# An Antibody Fv Against Primosomal Replication Protein N

A tyrosine on one strand of Primosomal replication protein N, from Pseudomonadota, marked the site we are about to tour. In the starting design, loops from the antibody's heavy chain (HC) and light chain (LC) met around its ring.

Target: MNQEEAAENPNKFGEAGKAGENQFNLTAILVAKSILRYTPAGLPICEFELEHESEQLEASKPRMVKCTVSAVALGVAANQVNGLEVGSLKNWSGFIALRSHKSKSLRFHVCAVREC

Starting design: VH: QVQLVESGGGVVRPGRSLRLSCAASGFTLSDYDPNWVRQAPGKGLEWVAYILTELDGTYYRDSVKGRFTISRDDSKNTLYLQMNSLRTEDTAVYYCARDVLSYDINTGKHESDVVWGLGTTVTVSS VL: DIVMTQSPLSLSVTPGEPASISCRSSQSLLSSGGLNFLDWYLQKPGHSPQLLIYLASNRASGVPDRFSGSGSGTEYTLKISRVEAEDVGVYYCMQHIEDPPTFGQGTKLEIK

Modelled complex:
């Protein structure tokens, strides 16, 4: 099963549509956002950038993690992000996908934003 | 200067293929959700396809689904429409279009910014 | 698909007189966010379409204030308070609340 066909037809991963987990949660600061826009079918969409910093334990050794994550939100989540000020610290949740079928770059698709 | 220029139209027999191109200048095509819209001779406007850039999705009207493929090449800033198994009812002027509907939080108002190309003519006849 | 029905399909207007074009949709175009996803386009003879009105009632940039749009839900109206010679062409309504975006069949406006 090639990945493009599976993405276009999620039923190929199973009858319940629960073939695999793809849940990404990040505590991060909103550092940039686009103007809210609408898809050709009227769905709100907002692109933004998140900055994360934490201390993590990896192989029992502490390390500092700092990264910037490219993100996008649609629908209700897009409206929520549009209402946030740059500099806001939130808990972001959603899933990870390629920016496009031909890209190696990832994008964080934010489905929910919660207060810390 | 924002501009869209279509090319690749022509006269072909039914069952053949054509590829339309739409060269964008004055803006970056990958920041938008570009469309193809067609108009048969003496008829109204009919949406054909668009790319939803942020989801890497493609959408088609039912009558062309499976025969037409919309795509873009970001390095060339160009939108394409590959038209296979052409039928006489596909005869039309084909326009590419870029539309943006956005909300400006500073003014509290929505704004729409729409650009159409000049069109390229496709004629499918025996 | 949402069917968009325009009325009348043809209009002949004396210069300086008003004109009114109706557009009816087979489903509501009012979003849960309170926006009506209905646009009006004008296609002048030999030209590409141009946006006149977006979201039912907002005039696009450069569009004279003699054009106004109104309506909600399934019924929409474009009004021209005083028709001028440059207003000749075909007027289309278009919905973009859901896929596929669809157009009305067009209303041809002529000067008599």
């Amino acid at each position: 099963m090639n990945q493009e066909e599976a993405a276009e037809n999620p039923n190929k991963f199973g009858e319940a549509g629960k073939a695999g987990e793809n849940q990404f949660n990040l505590t991060a600061i909103l550092v940039a956002k686009s103007i809210l826009r609408y898809t050709p079918a009227g769905l709100p969409i907002c692109e933004f950038e998140l900055e994360h910093e934490s201390e993590q334990l990896e192989a029992s050794k502490p390390r500092m993690v700092k990264c910037t994550v490219s993100a996008v939100a649609l629908g209700v989540a897009a409206n929520q992000v549009n209402g946030l000020e740059v500099g806001s610290l939130k808990n972001w949740s959603g899933f990870i996908a390629l920016r496009s079928h031909k890209s190696k770059s990832l994008r964080f698709h934010v489905c929910a934003v919660r207060e810390c | 200067q924002v501009q869209l220029v279509e090319s690749g139209g022509g006269v072909v027999r039914p069952g053949r293929s054509l590829r339309l191109s739409c060269a964008a200048s004055g803006f970056t095509l990958s920041d938008y959700d570009p469309n193809w819209v067609r108009q048969a001779p003496g008829k109204g406007l009919e949406w054909v396809a668009y790319i939803l850039t942020e989801l890497d999705g493609t959408y088609y009207r039912d009558s062309v689904k499976g025969r037409f493929t919309i795509s873009r090449d970001d390095s060339k800033n160009t939108l394409y429409l590959q038209m296979n198994s052409l039928r006489t009812e596909d005869t039309a002027v084909y326009y590419c279009a870029r539309d943006v509907l956005s909300y400006d939080i500073n003014t509290g108002k929505h704004e729409s910014d729409v650009v159409w190309g000049l069109g390229t003519t496709v004629t499918v006849s025996s | 698909d949402i069917v968009m029905t325009q009325s009348p399909l043809s209009l002949s207007v004396t210069p300086g007189e008003p004109a009114s074009i109706s557009c009816r949709s087979s489903q509501s175009l009012l979003s849960s966010g309170g926006l009506n996803f209905l646009d009006w386009y004008l296609q002048k003879p030999g030209h590409s379409p141009q946006l006149l009105i977006y979201l039912a009632s907002n005039r696009a940039s450069g569009v004279p204030d003699r054009f106004s749009g109104s309506g909600s839900g399934t019924e929409y109206t474009l009004k021209i308070s005083r028709v001028e010679a440059e207003d000749v062409g075909v007027y289309y309504c278009m919905q973009h609340i859901e896929d596929p975006p669809t157009f009305g069949q067009g209303t041809k406006l002529e000067i008599k």

Every structure and every effect on binding here was computed, and none was measured. Binder residues carry HC or LC, and all others belong to the target. Numbering runs sequentially along each chain.

At the start, CDR-H3 formed backbone hydrogen bonds with target Leu36 and that tyrosine, Tyr38. CDR-H1 met Arg37 and Pro40, CDR-H2 reached across Ile45 and Glu47, and CDR-L3 hydrogen-bonded to Gly42. Each round was compared with the incumbent, the best design up to that point.

## CDR-H2 near target Glu47 and Arg107

Round 1, HC Glu54Val, was predicted to improve binding and became the incumbent. The glutamate had formed salt bridges with target Arg37 and Arg107, but it also lay against hydrophobic Ile45 and Val72, close to the like charge of Glu47. Valine kept the hydrophobic packing, and LC Asp99 gained contact with Ala41. Removing an awkwardly placed charge probably outweighed losing the salt bridges.

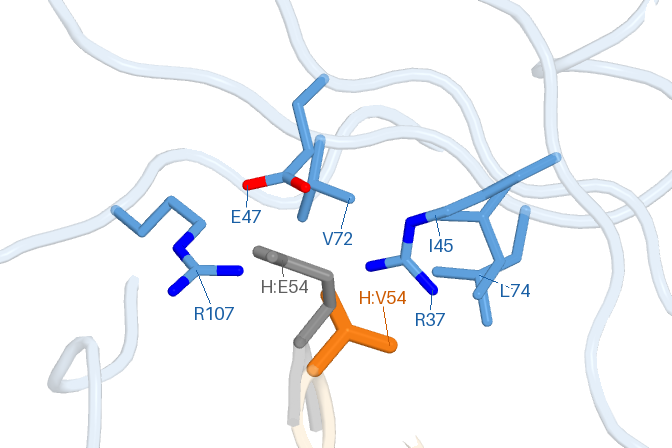
HC Glu54Val, with the old side chain in gray, the new one in orange, and target Arg37, Ile45, Glu47, Val72 and Arg107 in blue. Only one of the repeated predictions is pictured each time, with dashes for its possible hydrogen bonds; the discussion ignores those that don't recur across predictions.

Next door, HC Thr53Tyr left predicted affinity about the same in round 2 and was not kept. Threonine had made no steady contact, and the larger ring only grazed target Arg107.

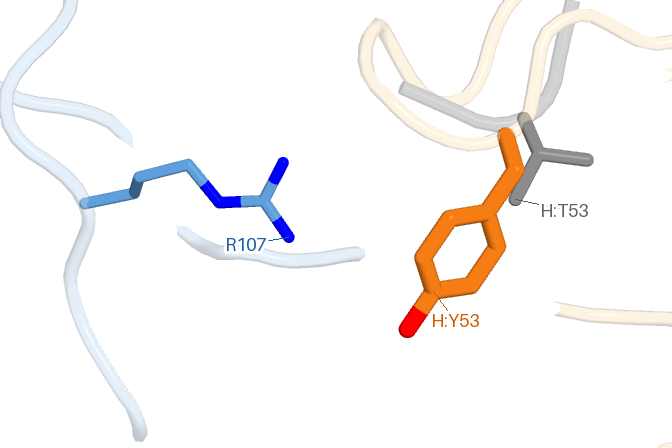
HC Thr53Tyr beside target Arg107.

## CDR-H3 along the Tyr38 strand

Round 3 paired HC Tyr103Met with LC Asp99Leu and underperformed in silico. Methionine preserved the backbone bond and packing with target Leu36, and leucine still rested on Ala41. HC Asp56 lost its packing against His101, while HC Val54 and HC Ile105 gained contacts. These mixed changes did not explain the decline.

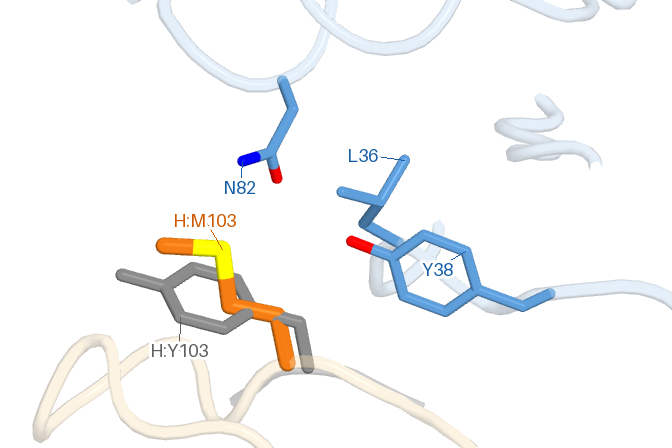
HC Tyr103Met with target Leu36, Tyr38 and Asn82.

With HC Leu101Tyr in round 4, predicted affinity was far lower. The leucine had held target Tyr38 through both a backbone hydrogen bond and packing, and the variant could not be placed reliably on the target. A bulky aromatic ring may not have fitted where so many binder side chains converged.

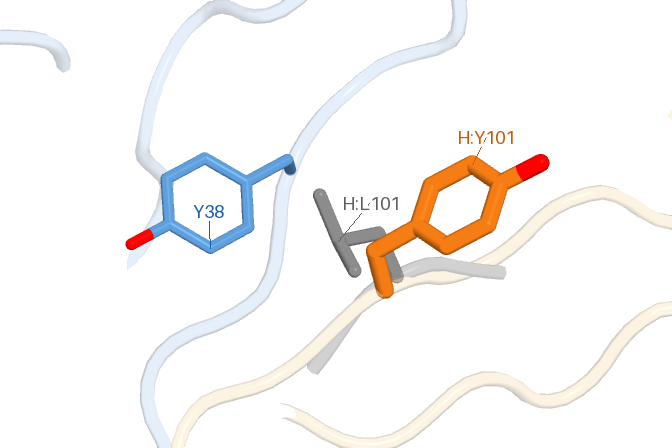
HC Leu101Tyr at target Tyr38.

Round 5 combined HC Asp56Thr, HC Tyr103Met, LC Phe37Ile and LC Glu98Leu, and was predicted to impair binding severely. The original residues had engaged target Ser100, His101, Leu36, Tyr38 and Gly42, and brushed Ala41. No trustworthy complex emerged, and no single replacement could be blamed.

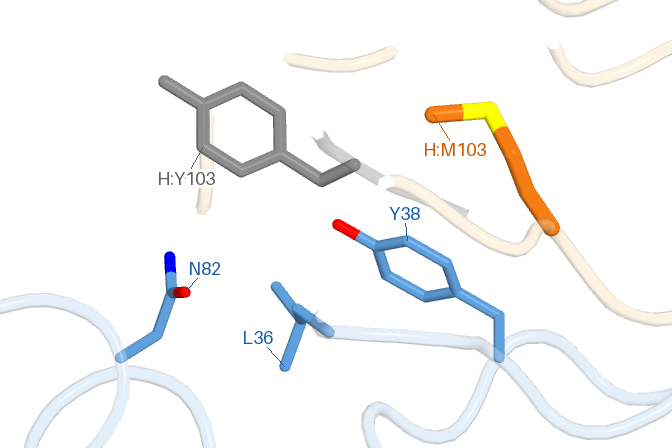
HC Tyr103Met near target Leu36, Tyr38 and Asn82, with the variant laid onto the earlier design's pose.

## Around target Arg37, Pro40 and Ala41

HC Asp33Glu, LC His96Thr, LC Glu98Val and LC Asp99Arg, together in round 6, were predicted to diminish binding. The longer acid retained the salt bridge to target Arg37, and threonine retained the bond to Gly42, which used only backbone atoms. Arginine, however, scarcely reached Ala41, and HC Asp56 stopped packing against His101. That looser fit may have contributed.

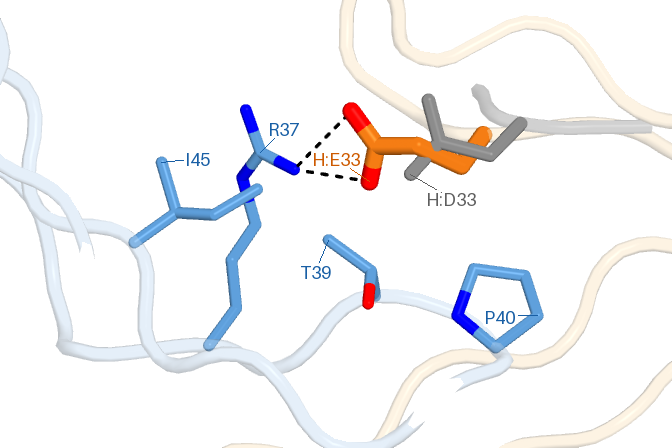
HC Asp33Glu among target Arg37, Thr39, Pro40 and Ile45.

Round 7 tried HC Asp33Leu alone, and predicted affinity was lower. Leucine lay against target Thr39 and Pro40 but could not form the salt bridge to Arg37. New backbone hydrogen bonds from HC Asp31 and HC Val54 did not compensate, suggesting that a short polar side chain suited this spot.

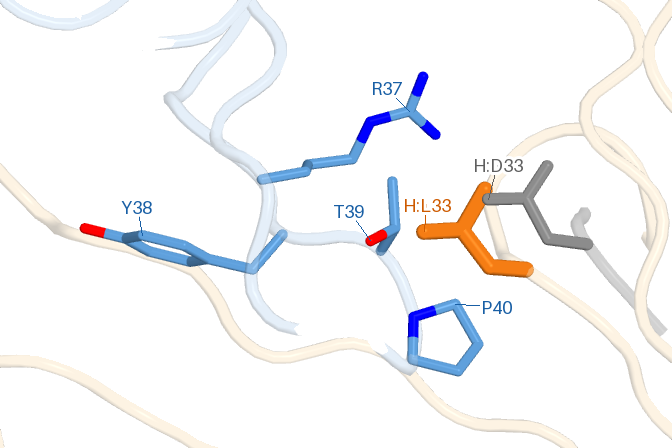
HC Asp33Leu with target Arg37, Tyr38, Thr39 and Pro40.

In round 8, LC Gly33Asp with LC Pro101Leu outperformed the incumbent in silico, and both were carried forward. Where glycine had offered no steady contact, aspartate hydrogen-bonded to Asn79 on a target helix. Where proline had skimmed Pro40, leucine covered Pro40 and Ala41, although LC Asp99 lost its packing on the latter. The polar bond, the nonpolar cover or both could have supplied the gain.

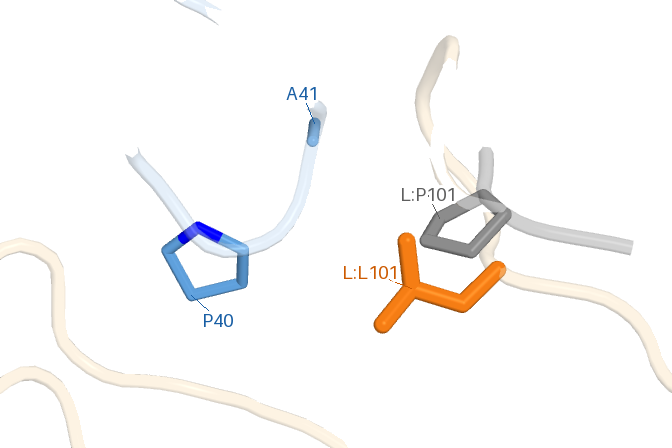
LC Pro101Leu beside target Pro40 and Ala41.

## The Ser100 loop and the Tyr38 strand

Round 9, HC Leu55Asp, performed about equally in silico, so the incumbent stayed. Leucine's packing on target Leu74 gave way to glancing contacts with Arg99 and Ser100, and HC Asp56 lost its hydrogen bonds to His101. This edge of the interface apparently tolerated rearrangement.

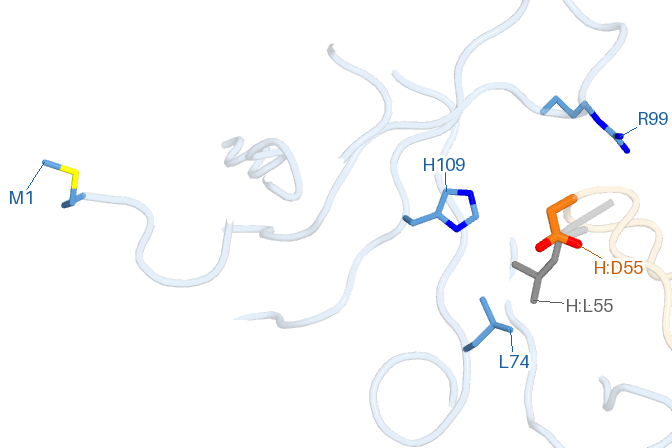
HC Leu55Asp with target Met1, Leu74, Arg99 and His109.

HC Ser102Thr, in round 10, was predicted to boost binding and joined the incumbent. Both residues packed against target Ile35 and Arg37, so the contacts alone gave no reason. Threonine's branched side chain favors an extended backbone, which may have steadied CDR-H3 between its bonds to Leu36 and Tyr38.

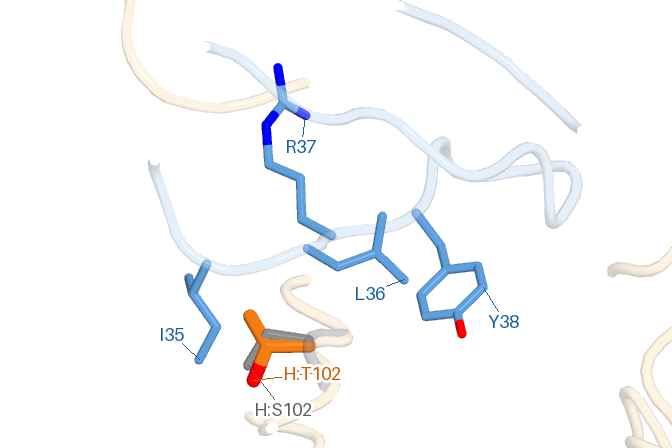
HC Ser102Thr alongside target Ile35, Leu36, Arg37 and Tyr38.

Round 11 brought HC Asp56Leu and HC Leu101Gln, and predicted affinity was much lower. The new leucine still touched target Ser100 and His101, but without the aspartate's hydrogen bonds. Glutamine kept the backbone bond and packing with Tyr38, yet HC His110 lost its hydrogen bond to that tyrosine. Since round 9 had shed the His101 bonds harmlessly, the disturbance at Tyr38 seemed the likelier cause, though neither replacement was tested alone.

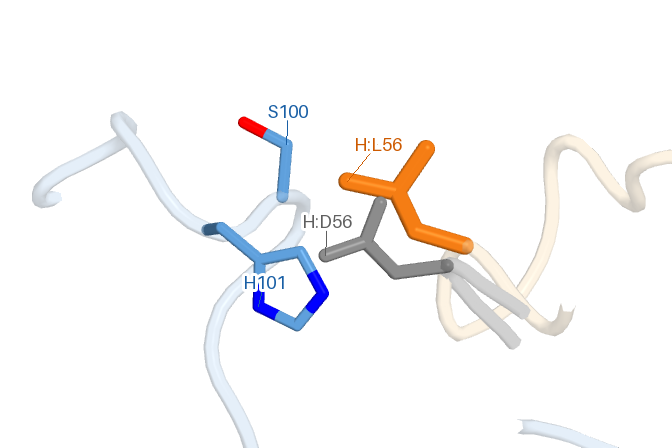
HC Asp56Leu beside target Ser100 and His101.

The pair in round 12, HC Leu101Ile and HC Ile105Thr, underperformed in silico. Isoleucine maintained the contacts with target Tyr38, while the smaller threonine largely withdrew from Asn82, and HC Val100 gained contact with Arg37. Either the altered branching beside Tyr38 or the thinner packing on the helix might have been responsible.

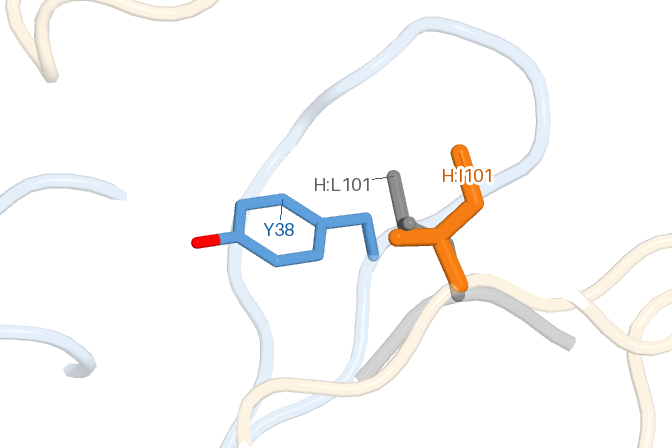
HC Leu101Ile at target Tyr38.

Round 13 introduced HC Tyr50Thr, HC Leu101Asn, HC Tyr103Arg and LC Asp33Thr, which were predicted to diminish binding sharply. The old side chains had packed against target Pro40, Tyr38 and Leu36 and bonded to Asn79. The variant's placement was too uncertain to reveal new contacts, but trading so much nonpolar surface for polar groups was a plausible cost.

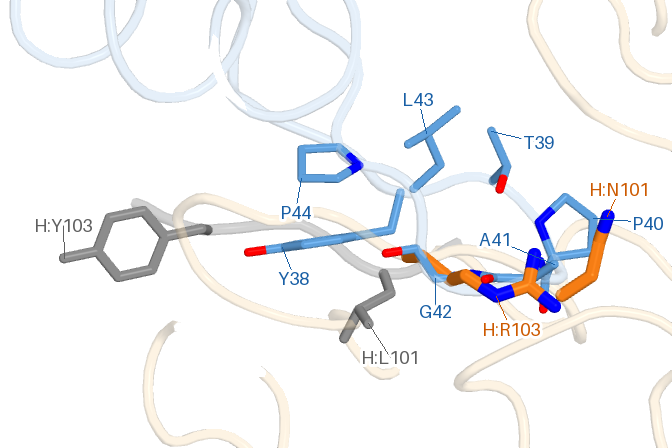
HC Tyr103Arg and HC Leu101Asn with target Tyr38 through Pro44, the variant laid onto the earlier design's pose.

## From target Glu47 to the Pro40 loop

Round 14 made the replacements HC Leu29Val, HC Pro34Met, HC Thr53Tyr and HC Leu55Asp. Predicted affinity was higher, and all four entered the incumbent. Whereas threonine had only brushed target Arg99, HC Tyr53 lay against Arg37 and Glu47 and hydrogen-bonded to the latter. HC Asp55 again gave up Leu74. Arg37 lost its salt bridge with HC Asp33 but gained a bond to the HC Asp31 backbone, and contacts with Val72 and the His101 backbone also lapsed.

Recall that HC Thr53Tyr and HC Leu55Asp had each been neutral alone, on earlier incumbents. HC positions 29 and 34 made no steady target contact before or after, but their replacements may have reshaped CDR-H1 and helped seat the tyrosine. The credit belonged to the combination.

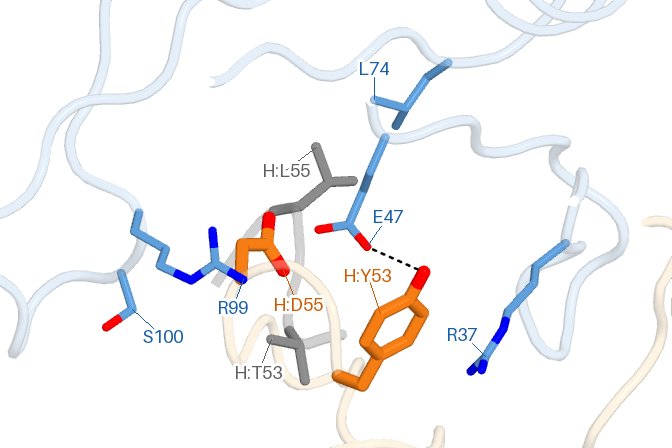
HC Thr53Tyr and HC Leu55Asp with target Arg37, Glu47, Leu74, Arg99 and Ser100.

In round 15, HC Asp55Asn, HC Tyr103Phe, LC Phe37Trp and LC Leu101Gly were predicted to impair binding. Both aromatic replacements kept their partners, and asparagine lost only faint contacts. Glycine, however, abandoned target Pro40 and Ala41, and the light chain's hydrogen bonds to Asn79 and Gly42 disappeared. A loosened light chain probably outweighed the heavy chain's gains at Arg37 and His101.

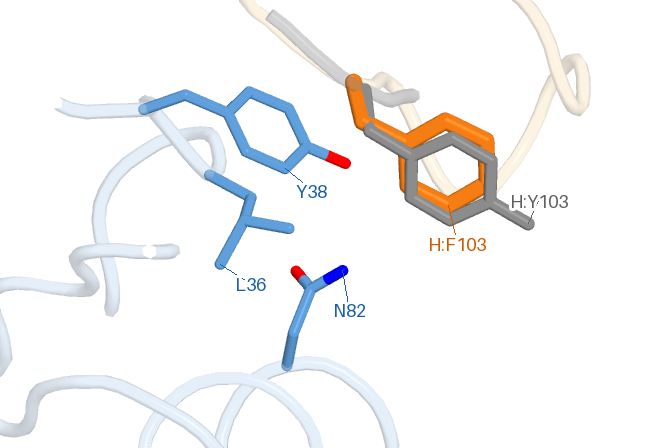
HC Tyr103Phe with target Leu36, Tyr38 and Asn82.

Round 16 returned to HC Asp33Glu, now alone, and it underperformed in silico. Either acid packed against target Pro40, and other HC residues even gained contacts, so the loss had no evident source at the interface. With charge unchanged, the extra length was presumably unwelcome.

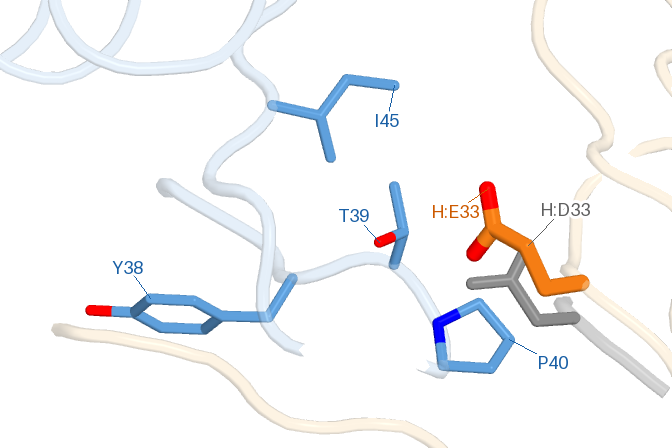
HC Asp33Glu among target Tyr38, Thr39, Pro40 and Ile45.

For HC Tyr50Met with LC Glu98Leu, in round 17, predicted affinity was lower. Methionine still met target Pro40, as HC Asn35, HC Leu52 and HC Asp99 now did too, and leucine remained as marginal at Ala41 as glutamate had been. Aromatic rings often stack well on proline, which might have favored the tyrosine, but the two replacements were not separated.

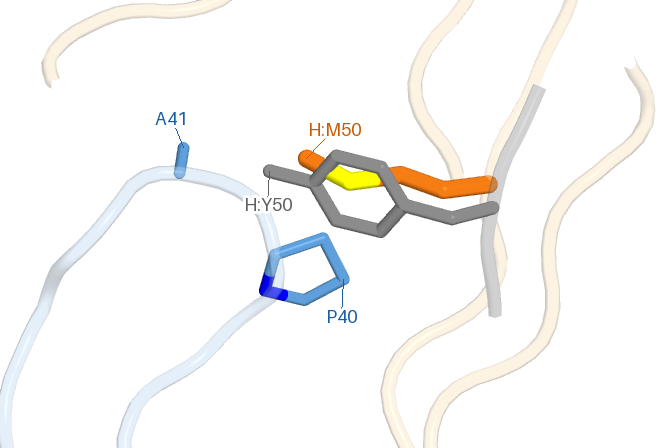
HC Tyr50Met beside target Pro40 and Ala41.

## The whole interface

The round 14 design finished as the overall best, with a confidently modelled interface and far higher predicted affinity than the start. It carried HC Leu29Val, HC Pro34Met, HC Thr53Tyr, HC Glu54Val, HC Leu55Asp, HC Ser102Thr, LC Gly33Asp and LC Pro101Leu.

Final design: VH: QVQLVESGGGVVRPGRSLRLSCAASGFTVSDYDMNWVRQAPGKGLEWVAYILYVDDGTYYRDSVKGRFTISRDDSKNTLYLQMNSLRTEDTAVYYCARDVLTYDINTGKHESDVVWGLGTTVTVSS VL: DIVMTQSPLSLSVTPGEPASISCRSSQSLLSSDGLNFLDWYLQKPGHSPQLLIYLASNRASGVPDRFSGSGSGTEYTLKISRVEAEDVGVYYCMQHIEDPLTFGQGTKLEIK

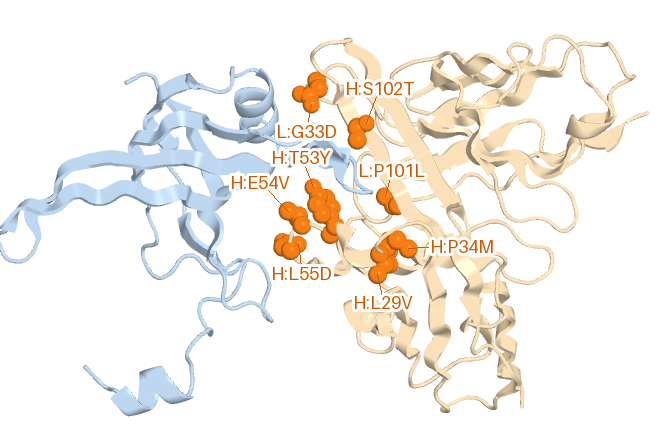
The final complex, with the target pale blue, the binder pale orange and side chains that differ from the start as orange spheres.

So what did this target want? The predictions favored a CDR-H3 paired backbone to backbone with target Leu36 and Tyr38, carrying leucine at HC 101 and threonine at HC 102. HC Tyr103, HC His110, LC Leu35 and LC Phe37 completed the enclosure of Tyr38. Every variant that replaced HC Leu101 fared worse, although only tyrosine was tried alone.

Around target Pro40, they favored a short aspartate at HC 33 over glutamate or leucine, and beside Ile45 and Glu47, a small hydrophobic residue at HC 54. With support only from combined replacements, they also favored tyrosines at HC 50 and HC 53, leucine at LC 101 over Pro40 and Ala41, and aspartate at LC 33 facing Asn79. The things to avoid were an acid at HC 54, aromatic bulk at HC 101 and, less certainly, polar substitutes for the nonpolar packing around Tyr38.